User: The target is a type II toxin-antitoxin system RelE/ParE family toxin from unclassified Bacteroides.

Target sequence: MTYRFSPQSKDDMDAIEKYYINIGNTQTGDHILESILSCVETLCSHPHLGHPEPMLREFPQGFRTFVDVPNYKIVYWLEEDIVKVATIFDCRQRPEKMYEIISWNNTWLCEPQVDKQYKYK

Starting minibinder sequence: MEEMLKEIAEAFLAILKFRLERVPKKELMKVYEEVTAPGSKVFEELIRENPGERELIEKYLILFRHAALKLLMAQIDKAQEEEERQ

Computed backbone of the complex, before any changes:
């Protein structure tokens, strides 16, 4: 399998790097990003290693999560032979924020906007 | 940063960039790990060309992981953008 990062997930990784640069701990940011990238490679070999995410069950993609480092979840789904990374979620946020992130990105992540077509929140 | 260490760093990053540009997206992370790992062929060549500097070169490569990671991420983004459009 191969991988694909959504625009949201690229922004999340950039934000992680910038945060750790700003607090003078670039090495920790680098380790986190390297771990995330290594984990995405692992998911390409073992795509079911993450678990179905209950908070996101209403979305038709079948989002899964995998905890990579103490504070981050890789939120992804599987489409054909592609591991699609939806967001790198900072678990220090409210869990409901994960749903909000996925819902806001629906037009890119879920083309067409299937969730609005069939269901309401 | 000393001129010799800077030249070694620039050579290392140039080699990494060269190899990353020649592989498909699915191989980028593998090439990154192979080039940046202690004991890689690139690493051993740098040590051979700079005898007596092994410990310094080893520590210096660790310090350059940030720059190497930025090269990797830039190449991943470039490859994906090419797949999506153009």
């Amino acid at each position: 399998m191969t991988y694909r990062f959504s625009p949201q997930s690229k922004d999340d990784m950039d934000a992680i790097e910038k945060y750790y640069i700003n607090i003078g701990n670039t090495q920790t940011g680098d380790h986190i990003l390297e771990s995330i990238l290594s984990c995405v490679e692992t998911l390409c070999s073992h795509p079911h290693l993450g678990h179905p995410e209950p908070m996101l069950r209403e979305f038709p993609q079948g989002f899964r999560t995998f905890v990579d480092v103490p504070n981050y979840k890789i939120v992804y789904w599987l489409e054909e032979d592609i591991v699609k990374v939806a967001t790198i979620f900072d678990c220090r946020q409210r869990p409901e924020k994960m749903y909000e992130i996925i819902s806001w990105n629906n037009t890119w992540l879920c083309e067409p906007q299937v969730d609005k077509q069939y269901k309401y929140k | 940063m000393e001129e010799m260490l800077k030249e070694i760093a620039e050579a290392f990053l140039a080699i990494l960039k060269f190899r990353l540009e020649r592989v498909p997206k699915k191989e980028l992370m593998k090439v990154y790990e192979e080039v940046t790992a202690p004991g890689s062929k690139v690493f051993e060549e740098l040590i051979r060309e700079n005898p007596g500097e092994r410990e310094l070169i080893e520590k210096y490569l660790i310090l350059f992981r940030h720059a190497a990671l930025k090269l990797l991420m830039a190449q991943i983004d470039k490859a994906q953008e090419e797949e999506e459009r153009q």

Advisor: All structures and binding changes here are computed predictions, not measurements.

User: Does L72->F + E84->D in the binder improve or worsen binding?

Advisor: It greatly worsens predicted binding. Binder L72 only grazes target L37, while E84 forms a salt bridge with target R4. The mutant has no reliable bound structure, so crowding by the ring and the shorter reach of aspartate both remain possible causes.

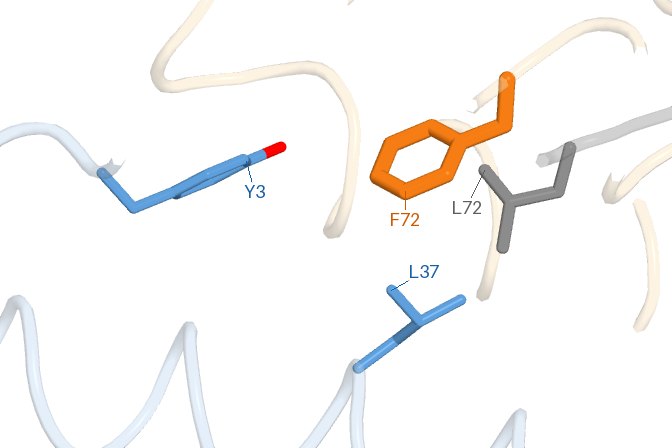
L72->F near target Y3 and L37, with the old side chain gray, the new one orange and target residues blue. Throughout, dashed lines are the polar contacts of just the one model drawn; the description keeps to bonds found in a majority of the models.

User: What's the likely effect of M29->A?

Advisor: A large predicted loss in binding. M29, on the binder's second helix, rests against target Y3, L37 and E41. Alanine probably leaves that patch uncovered, and no convincing complex emerges.

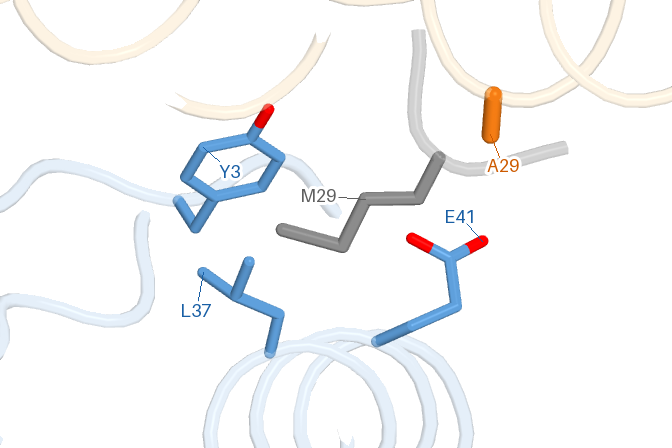
M29->A beside target Y3, L37 and E41.

User: Is the interaction likely to be reinforced by K25->E + Q80->L?

Advisor: No, it is predicted to be badly undermined. Binder K25 and Q80 hydrogen-bond to the target backbone at Y3 and F5, respectively. Reversing one's charge and removing the other's amide could disrupt both sites, though the mutant's placement is too uncertain to tell.

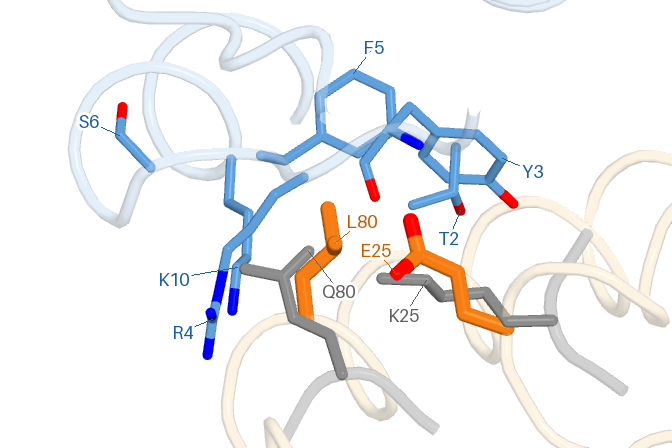
K25->E + Q80->L with target Y3, R4, F5 and K10.

User: Could M73->Q boost binding?

Advisor: No, it is expected to reduce binding sharply. M73, on the binder's third helix, lies against target L33. A polar amide probably suits that hydrophobic neighbor poorly, and the mutant finds no clear docking position.

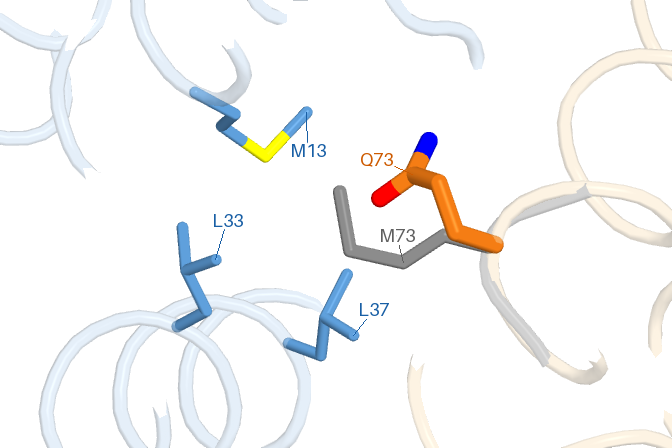
M73->Q near target M13, L33 and L37.

User: Which direction does binding move with K26->L + R65->F?

Advisor: Steeply downward in the prediction, with no dependable complex. Binder K26 only brushes target E41, but R65 forms a salt bridge with target E34. Removing two positive charges near these acids plausibly hurts, though their effects cannot be separated.

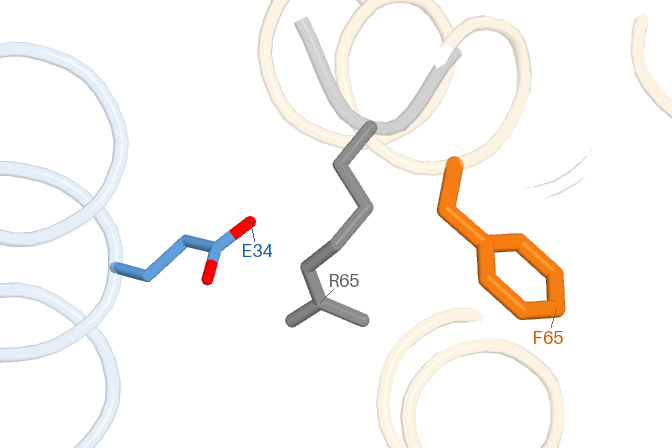
R65->F beside target E34.

User: Can you tell me whether K25->N + H66->K improves or worsens binding?

Advisor: It greatly improves predicted binding, and this mutant becomes the parent sequence. Binder H66 touches target E17, I21 and T26 and hydrogen-bonds to D30. K66 instead forms salt bridges with both acids and a hydrogen bond with T26. Binder N25 still hydrogen-bonds to target Y3, but without the backbone bonds. Binder M29, L72 and I76 also gain packing against target S38, L37 and Y3, respectively. The charge pairing may help, but neither mutation is tested alone.

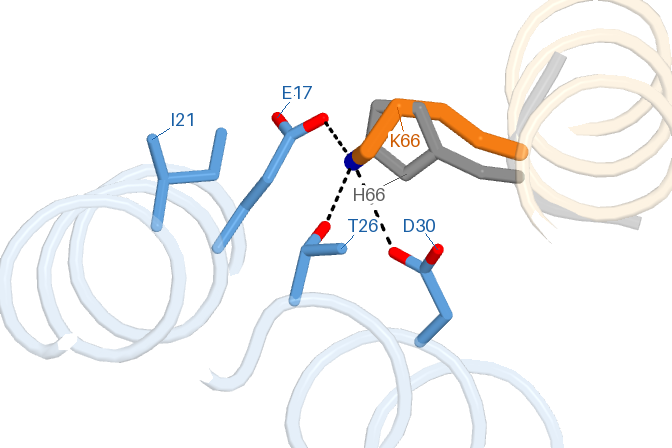
H66->K among target E17, I21, T26 and D30.

User: What's the likely effect of Q80->M on this new parent?

Advisor: A large loss in computed binding. Binder Q80 lies along target R4 and F5 and hydrogen-bonds to the F5 backbone. Methionine is similar in size but lacks the amide, which may explain why the mutant has no well-defined binding mode.

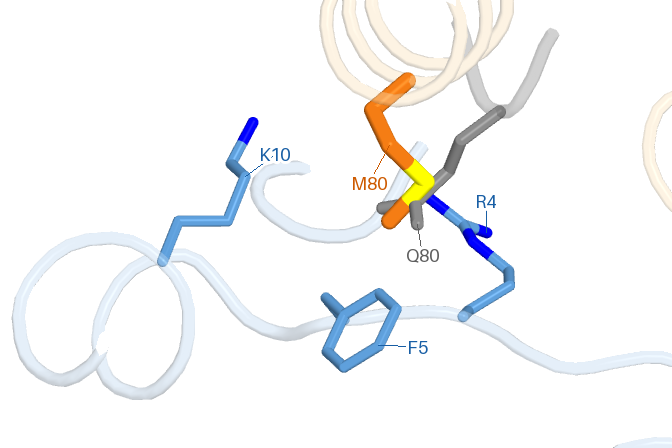
Q80->M near target R4, F5 and K10.

User: Is the interaction likely to be reinforced by N25->K + I76->L?

Advisor: No, the prediction has it severely undermined, with the new contacts unresolved. Binder N25 bonds to target Y3, and I76 nestles among target Y3, F5 and L37. Leucine is similarly hydrophobic but branches differently, so it may fit poorly, although position 25 could contribute.

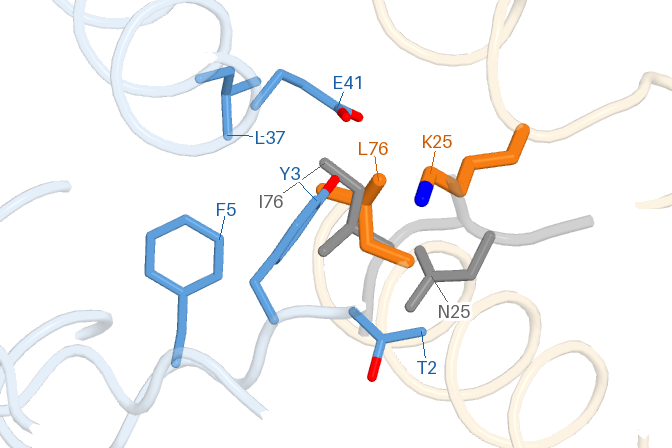
N25->K + I76->L with target Y3, F5 and L37.

User: Could K26->S + I76->Y strengthen binding?

Advisor: No, modelled binding falls a long way. Binder K26 only skims target M1 and E41, whereas I76 fills a hydrophobic patch where a bulky tyrosine may not fit. Without a trustworthy structure of the complex, that remains an inference.

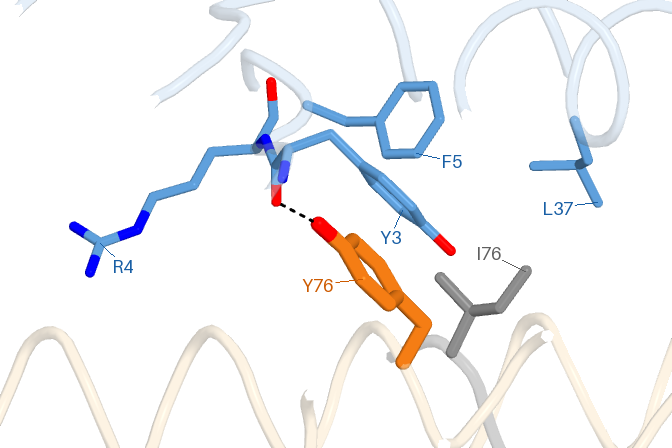
I76->Y among target Y3, R4, F5 and L37.

User: Which way does binding move with I76->L + D77->Q?

Advisor: Far downward, as predicted without any settled binding position. Leucine again reshapes the side chain facing target Y3, F5 and L37, while glutamine removes the charge that pairs binder D77 with target K10. Either could be responsible.

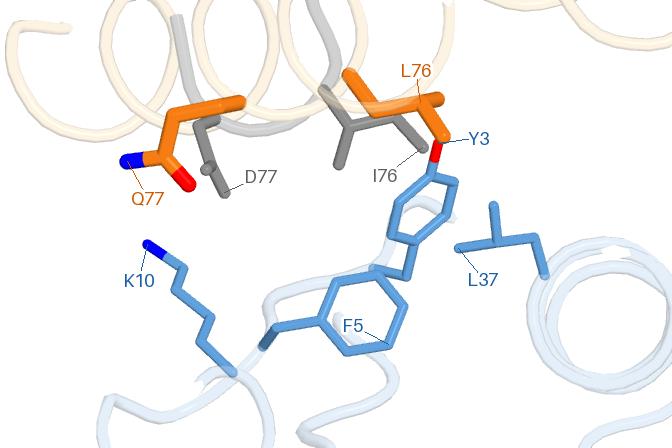
I76->L + D77->Q with target Y3, F5, K10 and L37.

User: Does G39->A + K66->H improve or worsen binding?

Advisor: It improves predicted binding, so the parent sequence now carries N25, A39 and the original H66. Histidine replaces lysine's salt bridges to target E17 and D30 with hydrogen bonds, and binder K70 gains packing against E17. Binder position 39 has no lasting target contact before or after. Alanine may steady the second helix, since it favors helices more than glycine does, but this pair cannot establish that.

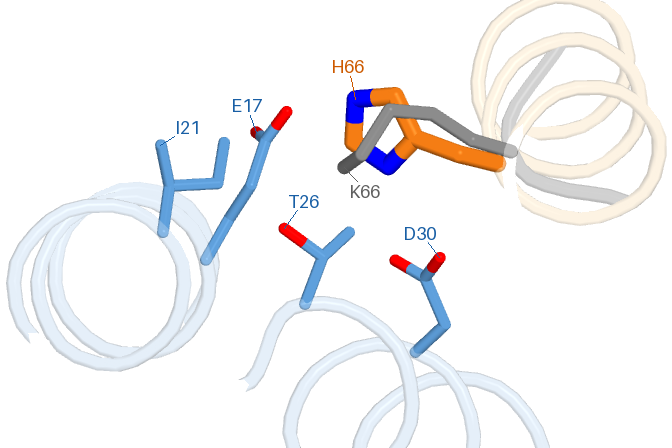
K66->H among target E17, I21, T26 and D30.

User: What's the likely effect of H66->R + Q80->D?

Advisor: A large predicted loss. Binder R66 forms salt bridges with target E17 and D30 in place of histidine's hydrogen bonds. Binder D80 keeps the bond to the target's F5 backbone and pairs with K10, but gives up glutamine's packing against R4 and F5. Binder K70 also loses its packing against target E17, while K26 gains some against target T2. The added salt bridges apparently cannot make up for the altered fit.

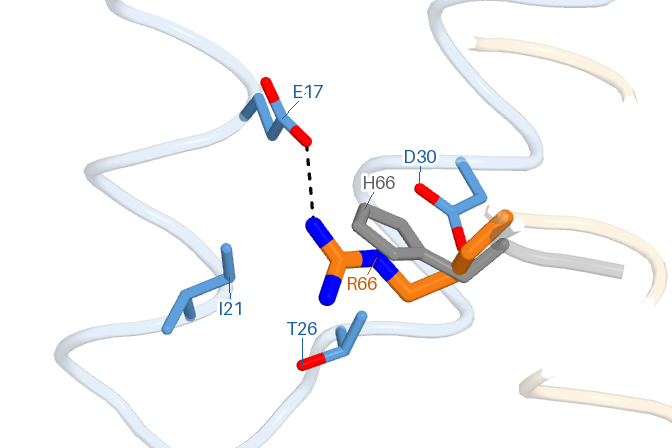
H66->R among target E17, I21, T26 and D30.

User: Is the interaction likely to be reinforced by N25->K alone?

Advisor: Yes, it is predicted to be reinforced, and K25 returns to the parent sequence. Both residues lie against target Y3, but lysine hydrogen-bonds to its backbone, perhaps thanks to its longer reach. This casts suspicion on I76->L in the earlier pairing with N25->K, although that parent differs.

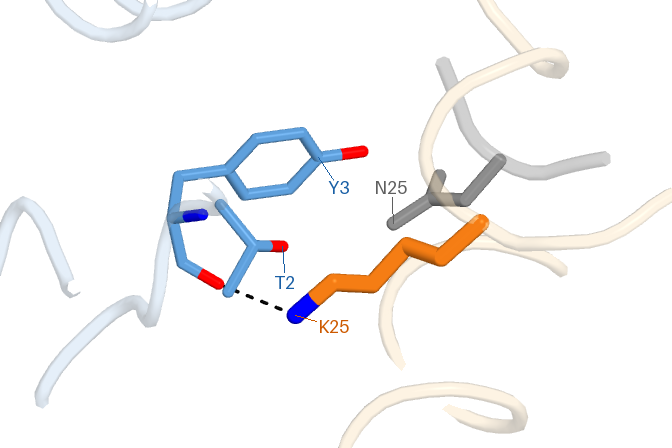
N25->K beside target T2 and Y3.

User: Could D77->E boost binding?

Advisor: No, computed binding stays about level, and the parent keeps D77. Its salt bridge with target K10 gives way to a glancing contact from the longer glutamate. That suggests the bridge is dispensable, at least while the negative charge remains.

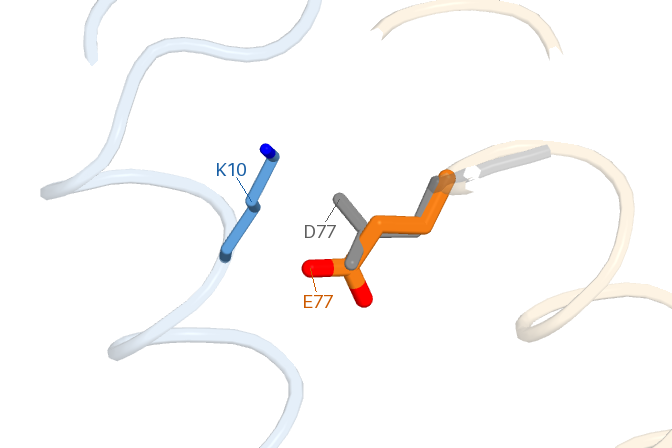
D77->E beside target K10.

User: Which direction does binding move with I76->M + E84->D?

Advisor: Sharply downward in the prediction, leaving no credible bound arrangement. Flexible methionine may fit target Y3, F5 and L37 less snugly than binder I76. Aspartate may also fall short of target R4, with which binder E84 makes both packing contact and a salt bridge.

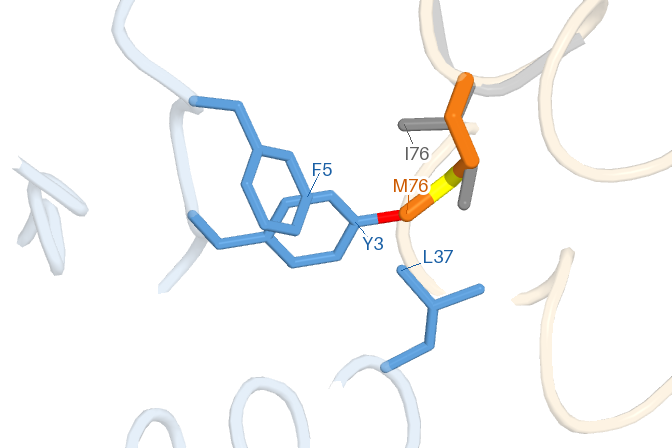
I76->M among target Y3, F5 and L37.

User: Does L72->A + Q80->Y improve or worsen binding?

Advisor: It makes predicted binding much worse. In this parent, binder L72 sits against target L37, so alanine probably leaves a gap. Tyrosine meanwhile puts a large ring where binder Q80 meets the target's F5 backbone. The mutant's own contacts cannot be read reliably.

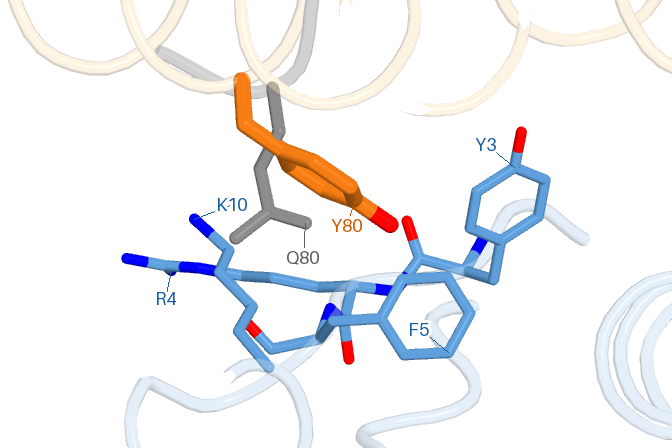
Q80->Y near target Y3, R4, F5 and K10.

User: What's the likely effect of L28->A + R85->P?

Advisor: A loss in modelled binding. Binder L28 just grazes target Y3, and R85, A28 and P85 make no persistent target contact. Binder K25 gains a backbone hydrogen bond to target Y3 but also comes close to the positive target R4. That repulsion, or proline disturbing the end of the third helix, might explain the loss.

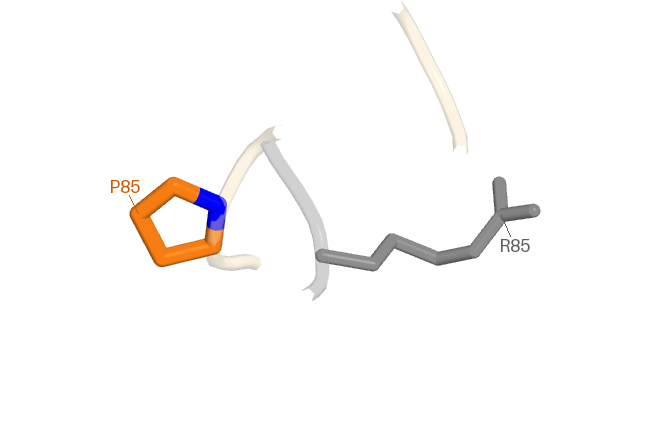
R85->P, with no target residue close enough to be drawn.

User: Is the interaction likely to be reinforced by K70->Y + Q80->I?

Advisor: No, it is expected to be heavily undermined, and the binder cannot be placed with confidence. Tyrosine cannot reproduce binder K70's salt bridge with target E17, nor can isoleucine's side chain hydrogen-bond to the target's F5 backbone. Both losses may matter.

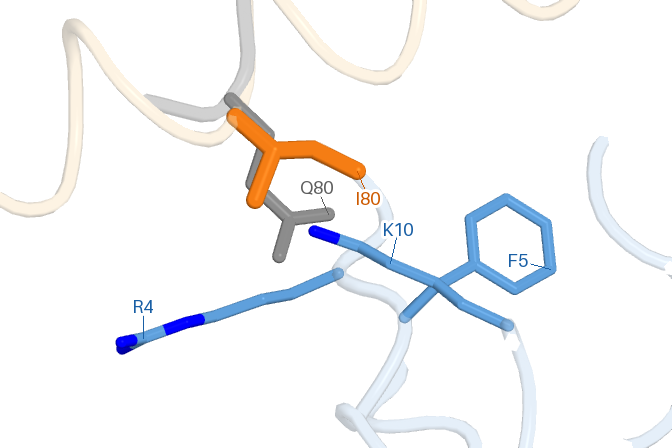
Q80->I near target R4, F5 and K10.

User: Could Q80->W + E84->K boost binding?

Advisor: No, it greatly reduces predicted binding. Tryptophan adds bulk where binder Q80 fits against target R4 and F5, and K84 swaps R4's acidic partner for a like charge. Crowding and repulsion are both plausible, though the bound geometry is uncertain.

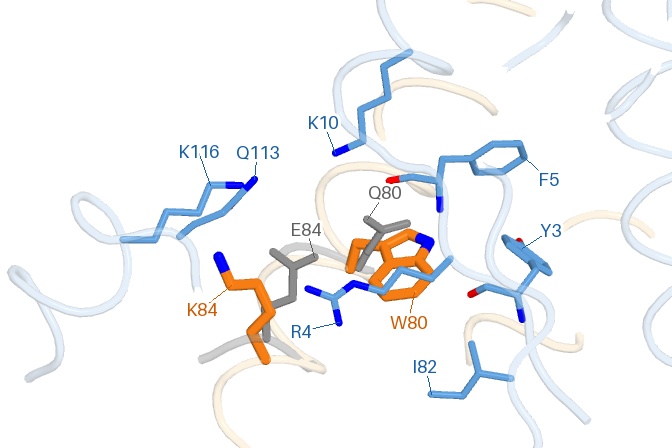
Q80->W + E84->K with target residues including Y3, R4, F5 and K10.

User: Which design is best overall?

Advisor: The parent sequence left after the lone N25->K mutation: MEEMLKEIAEAFLAILKFRLERVPKKELMKVYEEVTAPASKVFEELIRENPGERELIEKYLILFRHAALKLLMAQIDKAQEEEERQ

Its predicted binding is far better than the starting design's, and its interface is modelled with confidence. Positions 25 and 66 have both reverted, so the only net mutation is G39->A, which this comparison isolates. A39 has no steady target contact, so direct contacts do not explain the gain. Stabilization of the second helix is one possibility.

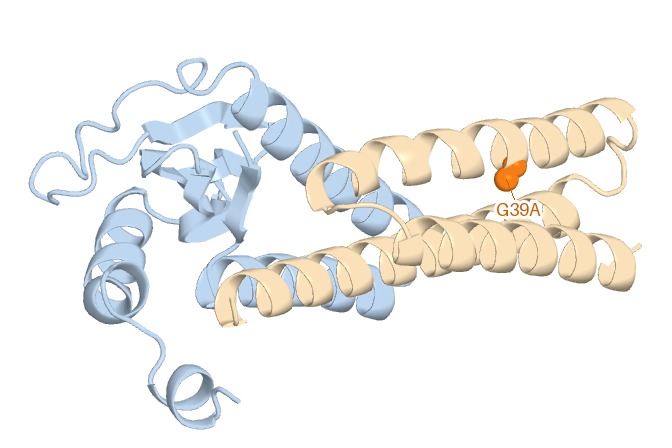
The final complex, with the target pale blue, the binder pale orange and the G39->A side chain as orange spheres.

User: What does this target want from a binder?

Advisor: The predictions favor a hydrophobic center with polar partners around it. In the center, binder M29 covers target L37, S38 and E41, L69 meets target D30 and L33, L72 meets target L37, M73 meets target M13, and I76 fits among target Y3, F5 and L37. Single mutations support keeping methionine at 29 and 73, while the case for isoleucine at 76 rests on paired mutations.

Around that center, they favor binder K25 and Q80 for hydrogen bonds to the target backbone at Y3 and F5. Binder Y32 and R65 engage target E34, H66 bonds to target E17 and D30, and K70 pairs with target E17. Lysine at 66 also appears in a favorable mutant. Acids at binder 77 and 84 face target K10 and R4, with either acid tolerated at 77. Away from the contacts, alanine is preferred to glycine at binder 39.

The predictions disfavor shrinking binder M29, making M73 polar or replacing Q80. Less certainly, they also argue against reshaping I76, removing the charges at 65 and 70, and shortening E84 or reversing its charge.